# Designing a minibinder against UPF0235 protein E6H58_05090

This site on UPF0235 protein E6H58_05090, from Betaproteobacteria, posed a mixed chemical problem. Alanine and leucine side chains along a helix offered nonpolar surface to cover, while an aspartate, a threonine and exposed backbone groups nearby called for polar partners.

Target sequence: MTRRPVSSTSAWPCVRETKDGVVIDLSVVPGAKRTELSGVHDGALRVRLAAPPVDGKANDELLRWLAAELAQPRRAVSLLRGTSSRRKQVLVKVALADVLTWLLAQPSLH

Starting minibinder, 69 residues: QNQQQQERRRMLMMMRRILIMMTMMIMRARRNRKKGMSKEENERMTRRETRIQYFLIGLLAIVNQLLQQ

This is the structural model for those sequences.
Amino acid sequence: MTRRPVSSTSAWPCVRETKDGVVIDLSVVPGAKRTELSGVHDGALRVRLAAPPVDGKANDELLRWLAAELAQPRRAVSLLRGTSSRRKQVLVKVALADVLTWLLAQPSLH
Amino acid sequence: QNQQQQERRRMLMMMRRILIMMTMMIMRARRNRKKGMSKEENERMTRRETRIQYFLIGLLAIVNQLLQQ
Repeated sequence: MTRRPVSSTSAWPCVRETKDGVVIDLSVVPGAKRTELSGVHDGALRVRLAAPPVDGKANDELLRWLAAELAQPRRAVSLLRGTSSRRKQVLVKVALADVLTWLLAQPSLH
Repeated sequence: QNQQQQERRRMLMMMRRILIMMTMMIMRARRNRKKGMSKEENERMTRRETRIQYFLIGLLAIVNQLLQQ
């Protein structure tokens, strides 16, 4: 059995591989001018959202943005937890390798 | 600082861009499956592409670490 290369999920506690896709832990800050990734905070990806601090609108913007970032259709992205919380868990139906590639390409995380 | 540190950093930045581009090419190839390929052929190609992608991810992580020094 071949071991996975370095830089697996142990280096990124905010992501976990599951049979249904990749679960991503995020911490959101609504009311921003642009939706953008702004680092890792407390074991979660910190994301500023260009949406008012209304749960439905903030959640919709987060899911739309994440789908676009990972080049996945909107239906591949769903909120698992945190409908009314700044701390959220999102499931993305995408390969773990694609999420790791995306994380390693983000200038705000390096 | 000195010229050698700037040259090293520029080389690492170029390597990083190349590695990112290569991983994106694999992602795009996987999504644009060839016509007439059987399910078994698709799964085998996906496993090979994923193995290559993880190798490139490892290199990219190293380059990112070197850029932080």

All structures were computed rather than measured, so every effect on binding is a prediction.

At the start, the binder's first helix presented Arg16, Arg30 and Arg31 to the target, and its second helix lay along target Ala97, Thr101 and Leu104. Each candidate was built from and compared with the parent sequence, the best design up to that point. Residues belong to the binder unless marked as the target's.

## 1. Leu60Met/Gln68Leu

The predicted verdict on Leu60Met/Gln68Leu was reduced binding. In the second helix, Met60 rested against target Leu104 as leucine had, while Leu68 gave up glutamine's faint touch on target His110. Either that loss or methionine's greater flexibility may have mattered, and neither replacement was kept.

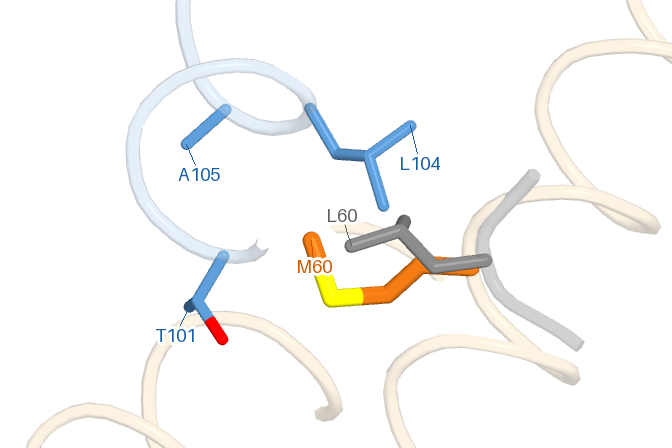
Leu60Met near target Thr101, Leu104 and Ala105, with the old side chain gray, the new one orange and target residues blue. Each close-up shows one of several predicted models, with close polar atoms joined by dashes; the discussion ignores those that don't recur across predictions.

## 2. Tyr54Leu/Gly58Ser

In the Tyr54Leu/Gly58Ser candidate, the modelled bond with the target was far weaker than in the parent sequence. Tyr54, in the second helix, had hydrogen-bonded to target Arg4 and covered target Ala97, whereas Gly58 had no steady partner. The candidate could not be placed reliably, perhaps because leucine lacks both ring and hydroxyl.

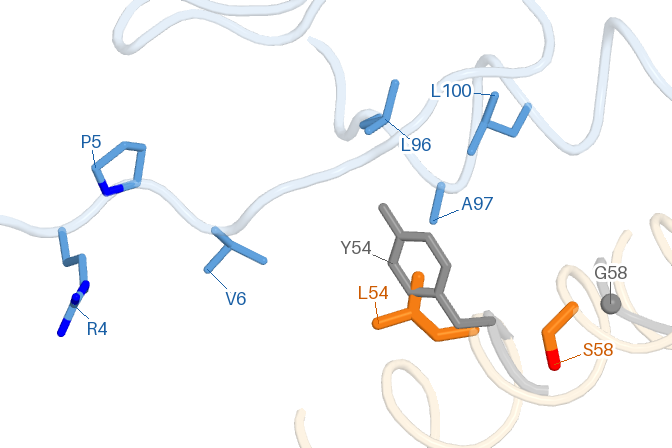
Tyr54Leu/Gly58Ser with target Arg4, Ala97 and Leu100.

## 3. Gln6Glu/Tyr54Leu

The binder bearing Gln6Glu/Tyr54Leu was predicted to fall far short of the parent sequence, again without a dependable bound arrangement. Gln6, in the first helix, had made no lasting contact, so suspicion fell on losing the tyrosine that met target Arg4 and Ala97.

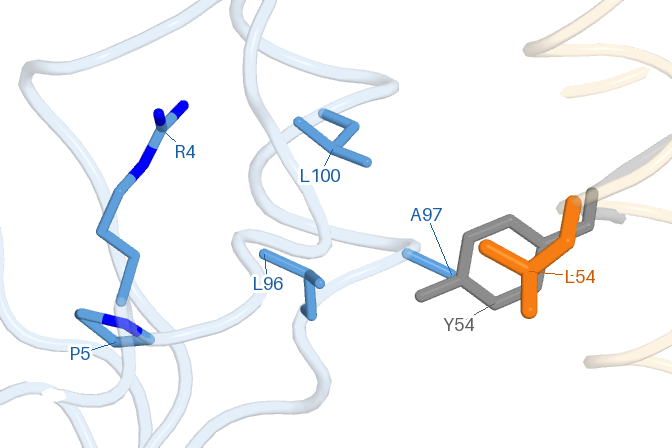
Tyr54Leu with target Arg4, Pro5 and Ala97.

## 4. Ile57Gln/Gly58Trp

The predicted grip of Ile57Gln/Gly58Trp on the target loosened greatly, leaving the new contacts uncertain. Ile57 had spanned target Ala97 and Leu104. A polar amide probably suited that nonpolar patch poorly, although a bulky tryptophan in place of glycine could also have interfered.

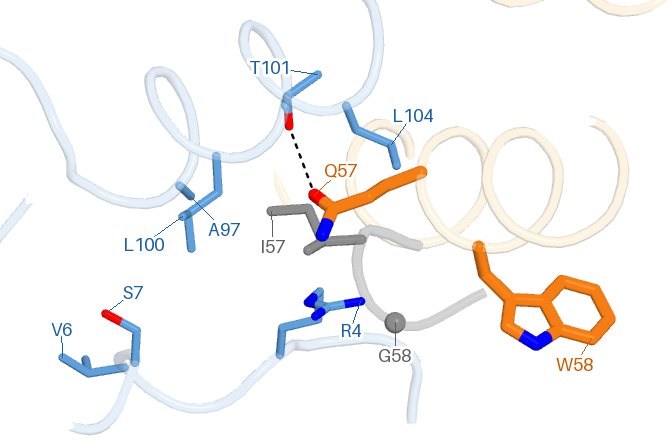
Ile57Gln/Gly58Trp with target Val6, Ala97, Leu100 and Leu104.

## 5. Arg30Gln/Leu60Ser

For Arg30Gln/Leu60Ser, computation gave far weaker binding and no trustworthy complex. Neutral glutamine could not reproduce the salt bridge from Arg30 to target Asp98, and serine lacked the nonpolar bulk that Leu60 had set against target Leu104. Either loss could have been responsible.

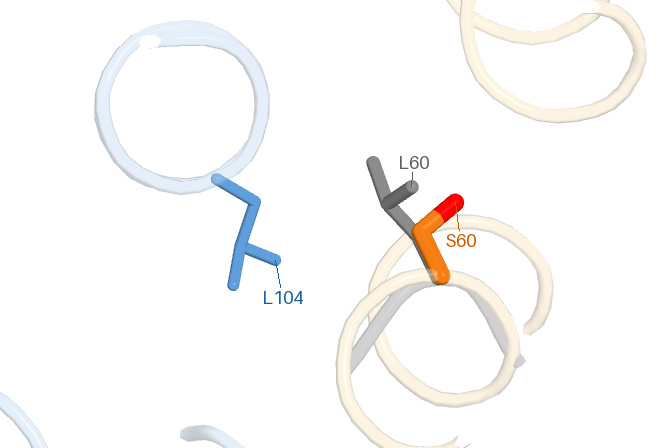
Leu60Ser, laid onto the parent's pose, beside target Leu104.

## 6. Ala29Arg/Tyr54Glu

The computed verdict on Ala29Arg/Tyr54Glu was greatly reduced binding, with the binder's placement unresolved. Ala29 had no steady target partner. The likelier cause was exchanging the ring over target Ala97 for a carboxylate, which is costly to withdraw from water.

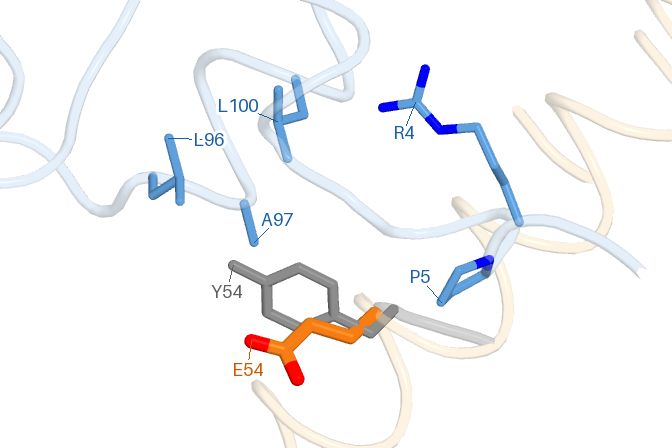
Tyr54Glu with target Arg4, Leu96 and Ala97.

## 7. Thr23Val/Asn64Phe

With Thr23Val/Asn64Phe, the predicted bond with the target was much weaker than the parent's, and its geometry was unclear. Thr23 had leaned on target Thr101, while Asn64 had hydrogen-bonded to the backbone of target Leu104 and touched target His110. Valine roughly preserves threonine's shape, so phenylalanine's inability to make that hydrogen bond seemed the likelier problem.

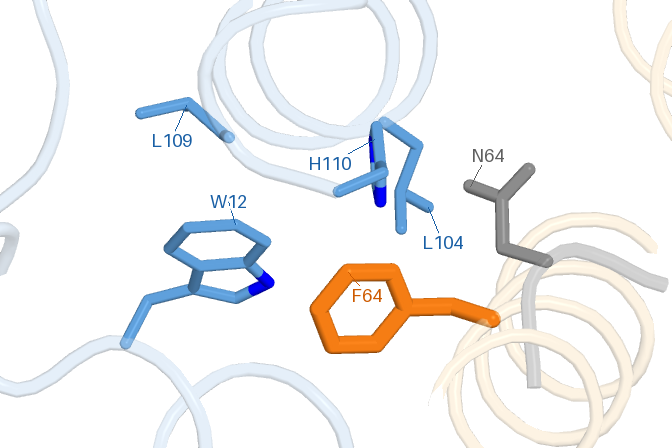
Asn64Phe with target Trp12, Leu104 and His110.

## 8. Arg30Tyr/Tyr54Ile

The binder bearing Arg30Tyr/Tyr54Ile greatly underperformed the parent sequence in the predictions and found no convincing position. It lacked both the charge that had paired with target Asp98 and the hydroxyl-bearing ring that had reached target Arg4, and the effects could not be separated.

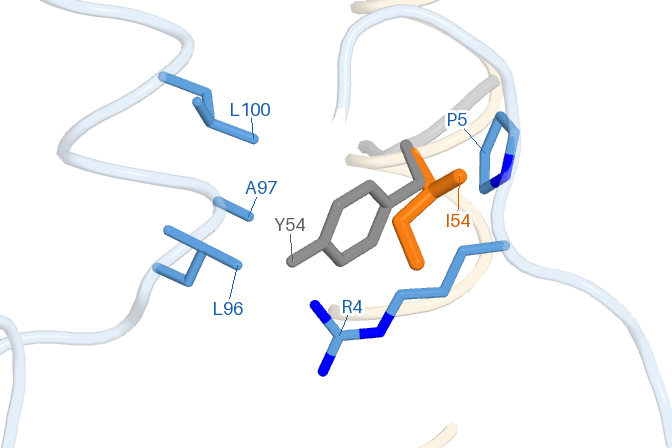
Tyr54Ile, laid onto the parent's pose, with target Arg4 and Ala97.

## 9. Arg16Ser/Arg31Glu

The modelled grip of Arg16Ser/Arg31Glu loosened sharply, and no reliable complex emerged. Arg16 had hydrogen-bonded to the target backbone at Leu104 and Ala105, and Arg31 to that of target Ala71. Serine was probably too short to substitute, and charged glutamate cannot donate a hydrogen bond to a carbonyl.

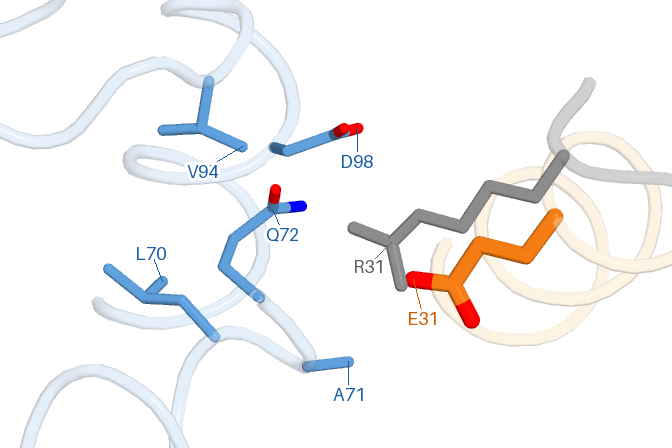
Arg31Glu with target Leu70, Ala71 and Asp98.

## 10. Thr23Ala/Ile62Arg

For Thr23Ala/Ile62Arg, computation gave tighter binding, and this candidate became the parent sequence. Ala23 only grazed target Thr101, where threonine had pressed against it, and Tyr54 gained contact with target Leu100. The smaller side chain may have let the helices settle differently. Position 62 had no steady contact before or after, but its contribution could not be excluded.

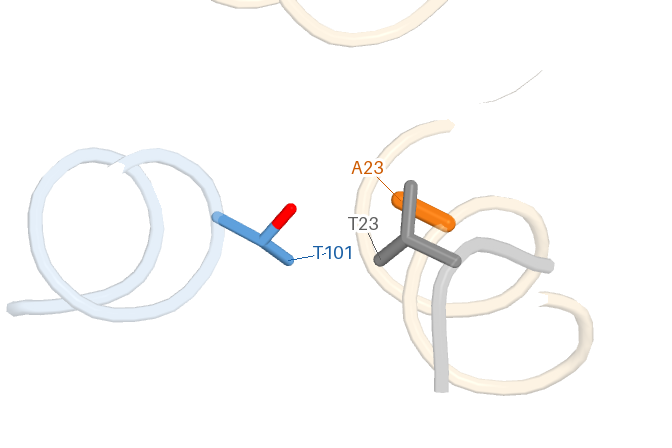
Thr23Ala beside target Thr101.

## 11. Arg31Glu/Ile57Tyr

The predicted verdict on Arg31Glu/Ile57Tyr was greatly reduced binding, without a credible bound structure. In the parent, Arg31 now hydrogen-bonded to the target backbone at Leu70 and Ala71 and formed a salt bridge with target Asp98, which glutamate would probably repel. Tyrosine may also have been too large for Ile57's place among target Ala97, Leu100 and Leu104.

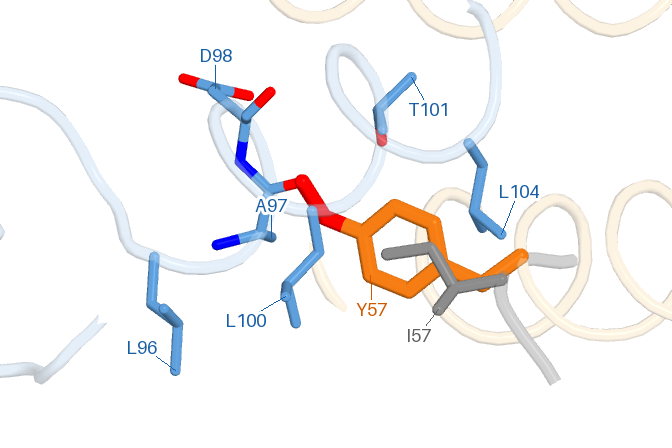
Ile57Tyr with target Ala97, Leu100 and Leu104.

## 12. Arg30Asp/Arg47Ile

In the Arg30Asp/Arg47Ile candidate, the computed bond was far weaker than in the parent sequence, and the docking was uncertain. Arg47 had merely brushed target Met1 and Thr2. Charge reversal at position 30, which abolished the salt bridge to target Asp98, was the more plausible cause.

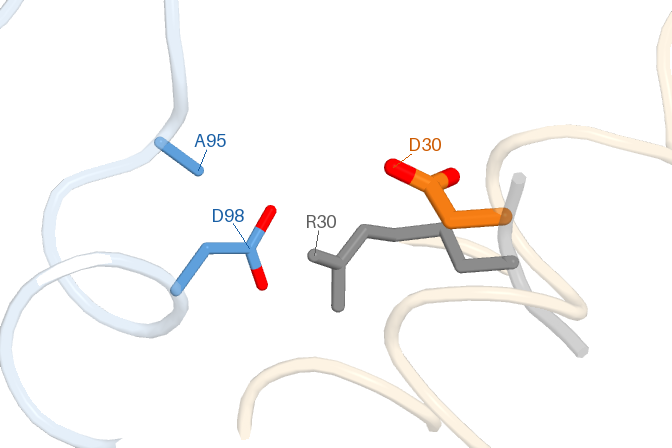
Arg30Asp with target Ala95 and Asp98.

## 13. Ala23Asn/Arg31Tyr

The binder bearing Ala23Asn/Arg31Tyr was predicted to underperform the parent sequence. Asn23 gained a hydrogen bond to target Thr101, but Tyr31 traded arginine's backbone bonds and salt bridge for a slight touch on target Gln72. Gln53 also lost its hydrogen bonds to target Ala97 and Thr101, and Tyr54 left target Pro5. The new bond apparently did not repay these losses.

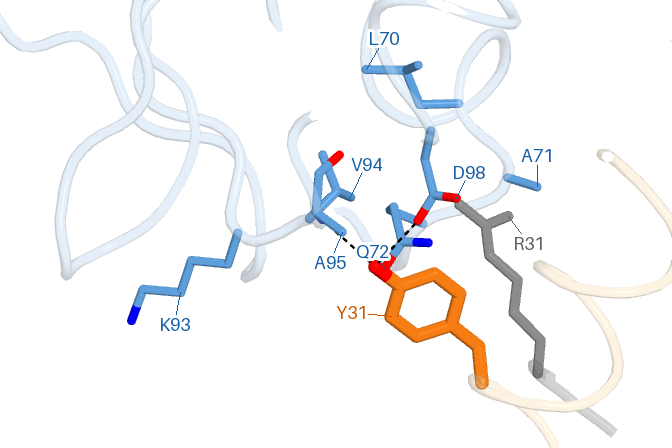
Arg31Tyr with target Leu70, Ala71, Gln72 and Asp98.

## 14. Ala29Met/Met45Arg

The predicted grip of Ala29Met/Met45Arg tightened, and both replacements were carried forward. Neither position, one in each helix, had a steady target partner before or after, and Tyr54 lost contact with target Pro5 and Leu100. The contacts did not explain the gain.

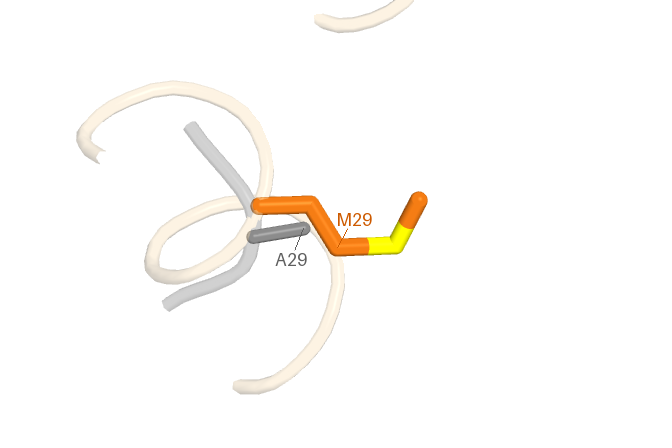
Ala29Met, with no target residue close enough to be drawn.

## 15. Ala23Leu/Ser38Gly

For Ala23Leu/Ser38Gly, computed binding was essentially unaltered, and the parent sequence was retained. Leu23 and Met27 both settled against target Thr101, while loop position 38 still had no steady contact. Arg31 lost its bonds to target Leu70, Ala71 and Asp98, so added nonpolar contact may have offset lost polar contact.

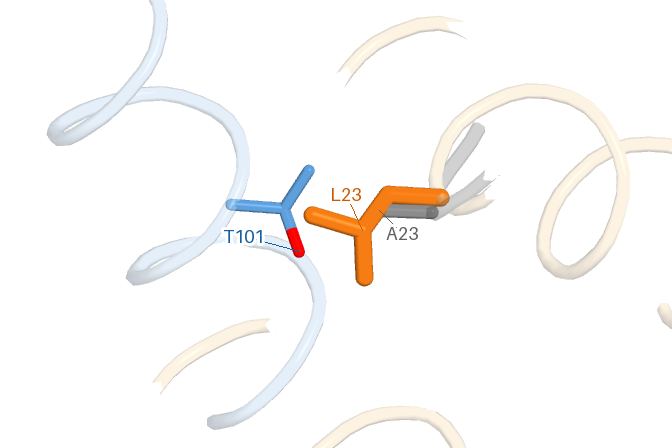
Ala23Leu beside target Thr101.

## 16. Ala23Leu/Tyr54Phe

The modelled verdict on Ala23Leu/Tyr54Phe was reduced binding. Leu23 and Met27 again met target Thr101. Phe54 lay against target Arg4 and Ala97, but lacked the hydrogen bond that this parent's Tyr54 made to the backbone of target Ala97. Since the previous candidate had tolerated Leu23, the missing hydroxyl was the probable cost.

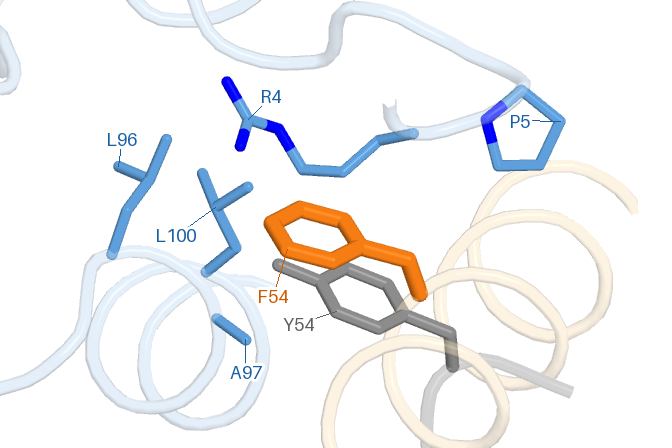
Tyr54Phe with target Arg4, Ala97 and Leu100.

## 17. Arg48Ile/Tyr54Leu

With Arg48Ile/Tyr54Leu, the predicted bond was far weaker than in the parent sequence. Position 48 had no steady contact either way. Leu54 still touched target Ala97 but made no hydrogen bond, and target Leu104 lost its backbone bonds to Arg16 and Asn64 and its contact with Ala61. This suggested that tyrosine helped align distant parts of the interface.

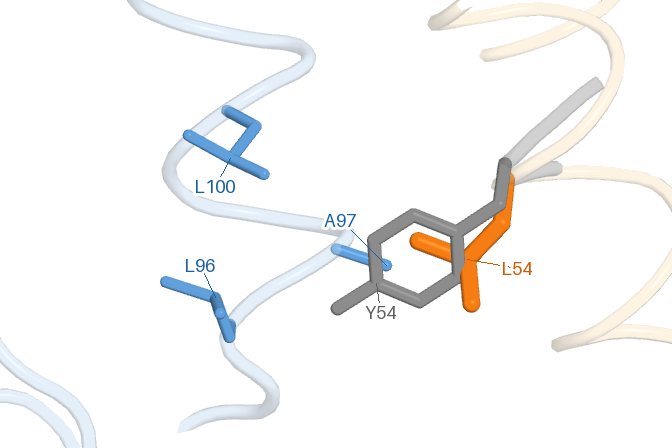
Tyr54Leu with target Leu96, Ala97 and Leu100.

## 18. Gln6Arg/Ala23Gln

The binder bearing Gln6Arg/Ala23Gln was computed to perform far below the parent sequence. Position 6 still had no steady partner. Gln23 pressed against target Thr101 and hydrogen-bonded to it, but Arg31 lost its bonds to target Leu70 and Asp98, and Gln53 its bond to target Ala97. As with asparagine, an amide here may have disturbed the neighbouring polar network.

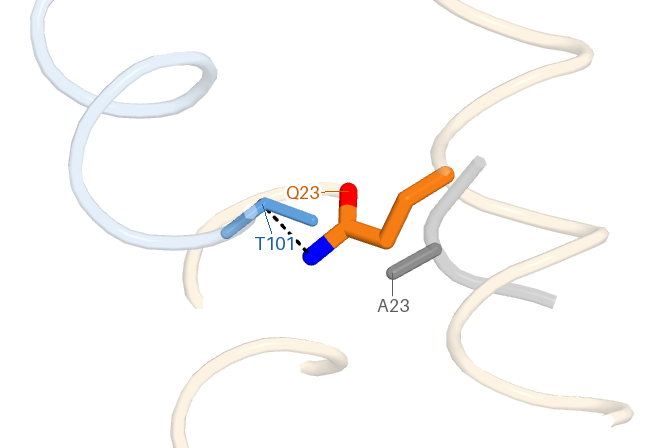
Ala23Gln beside target Thr101.

## 19. Met24Thr/Glu49Leu

The modelled grip of Met24Thr/Glu49Leu tightened, and both replacements were kept. Thr24 dropped methionine's marginal contact with target Thr101, and position 49 had no steady partner as glutamate or leucine. These contacts left the improvement unexplained.

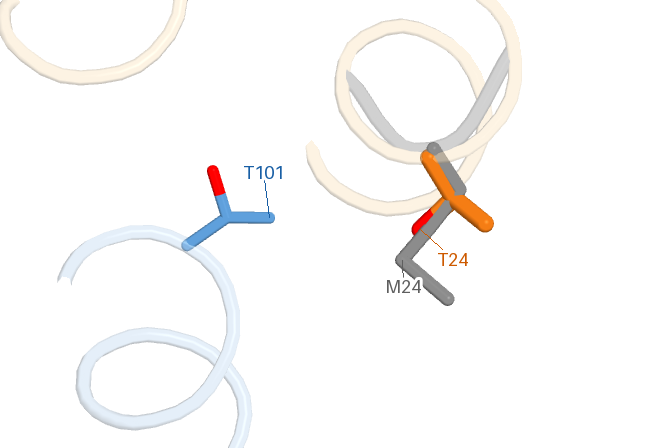
Met24Thr beside target Thr101.

## The resulting design

The best design carried Thr23Ala/Met24Thr/Ala29Met/Met45Arg/Glu49Leu/Ile62Arg. It was predicted to bind far better than the starting design, through a confidently modelled interface.

Final sequence: QNQQQQERRRMLMMMRRILIMMATMIMRMRRNRKKGMSKEENERRTRRLTRIQYFLIGLLARVNQLLQQ

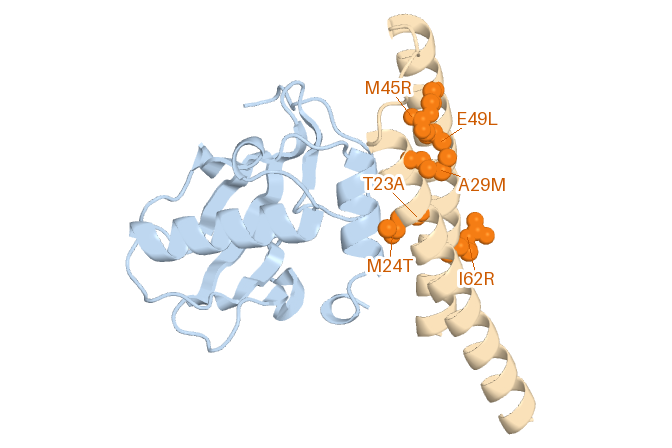
The whole final complex, with the target pale blue, the binder pale orange and side chains that differ from the start as orange spheres.

## What this target wants from a binder

On the first helix, the predictions favored long, positively charged hydrogen-bond donors: Arg30 and Arg31 at target Asp98, Arg31 also at the target backbone of Leu70 and Ala71, and Arg16 at that of target Leu104 and Ala105. Ile20 and Met27 added contact with target Ala105 and Asp98, respectively. Opposite target Thr101, position 23 accommodated alanine or leucine.

On the second helix, they favored Tyr54, which both covered target Ala97 and hydrogen-bonded to its backbone, and aliphatic Ile57, Leu60 and Ala61 around target Leu104. Amides flanked this strip, with Gln53 bonding to target Ala97, Asp98 and Thr101, and Asn64 to the backbone of target Leu104.

Replacements came in pairs, so individual preferences remained inferences. The predictions argued against replacing Tyr54 or Arg30, and against an acid at 31, an amide at 23, polar or aromatic side chains in the aliphatic strip, and phenylalanine at 64. Every predicted gain kept the main interface residues and changed positions at the edge of the interface or outside it.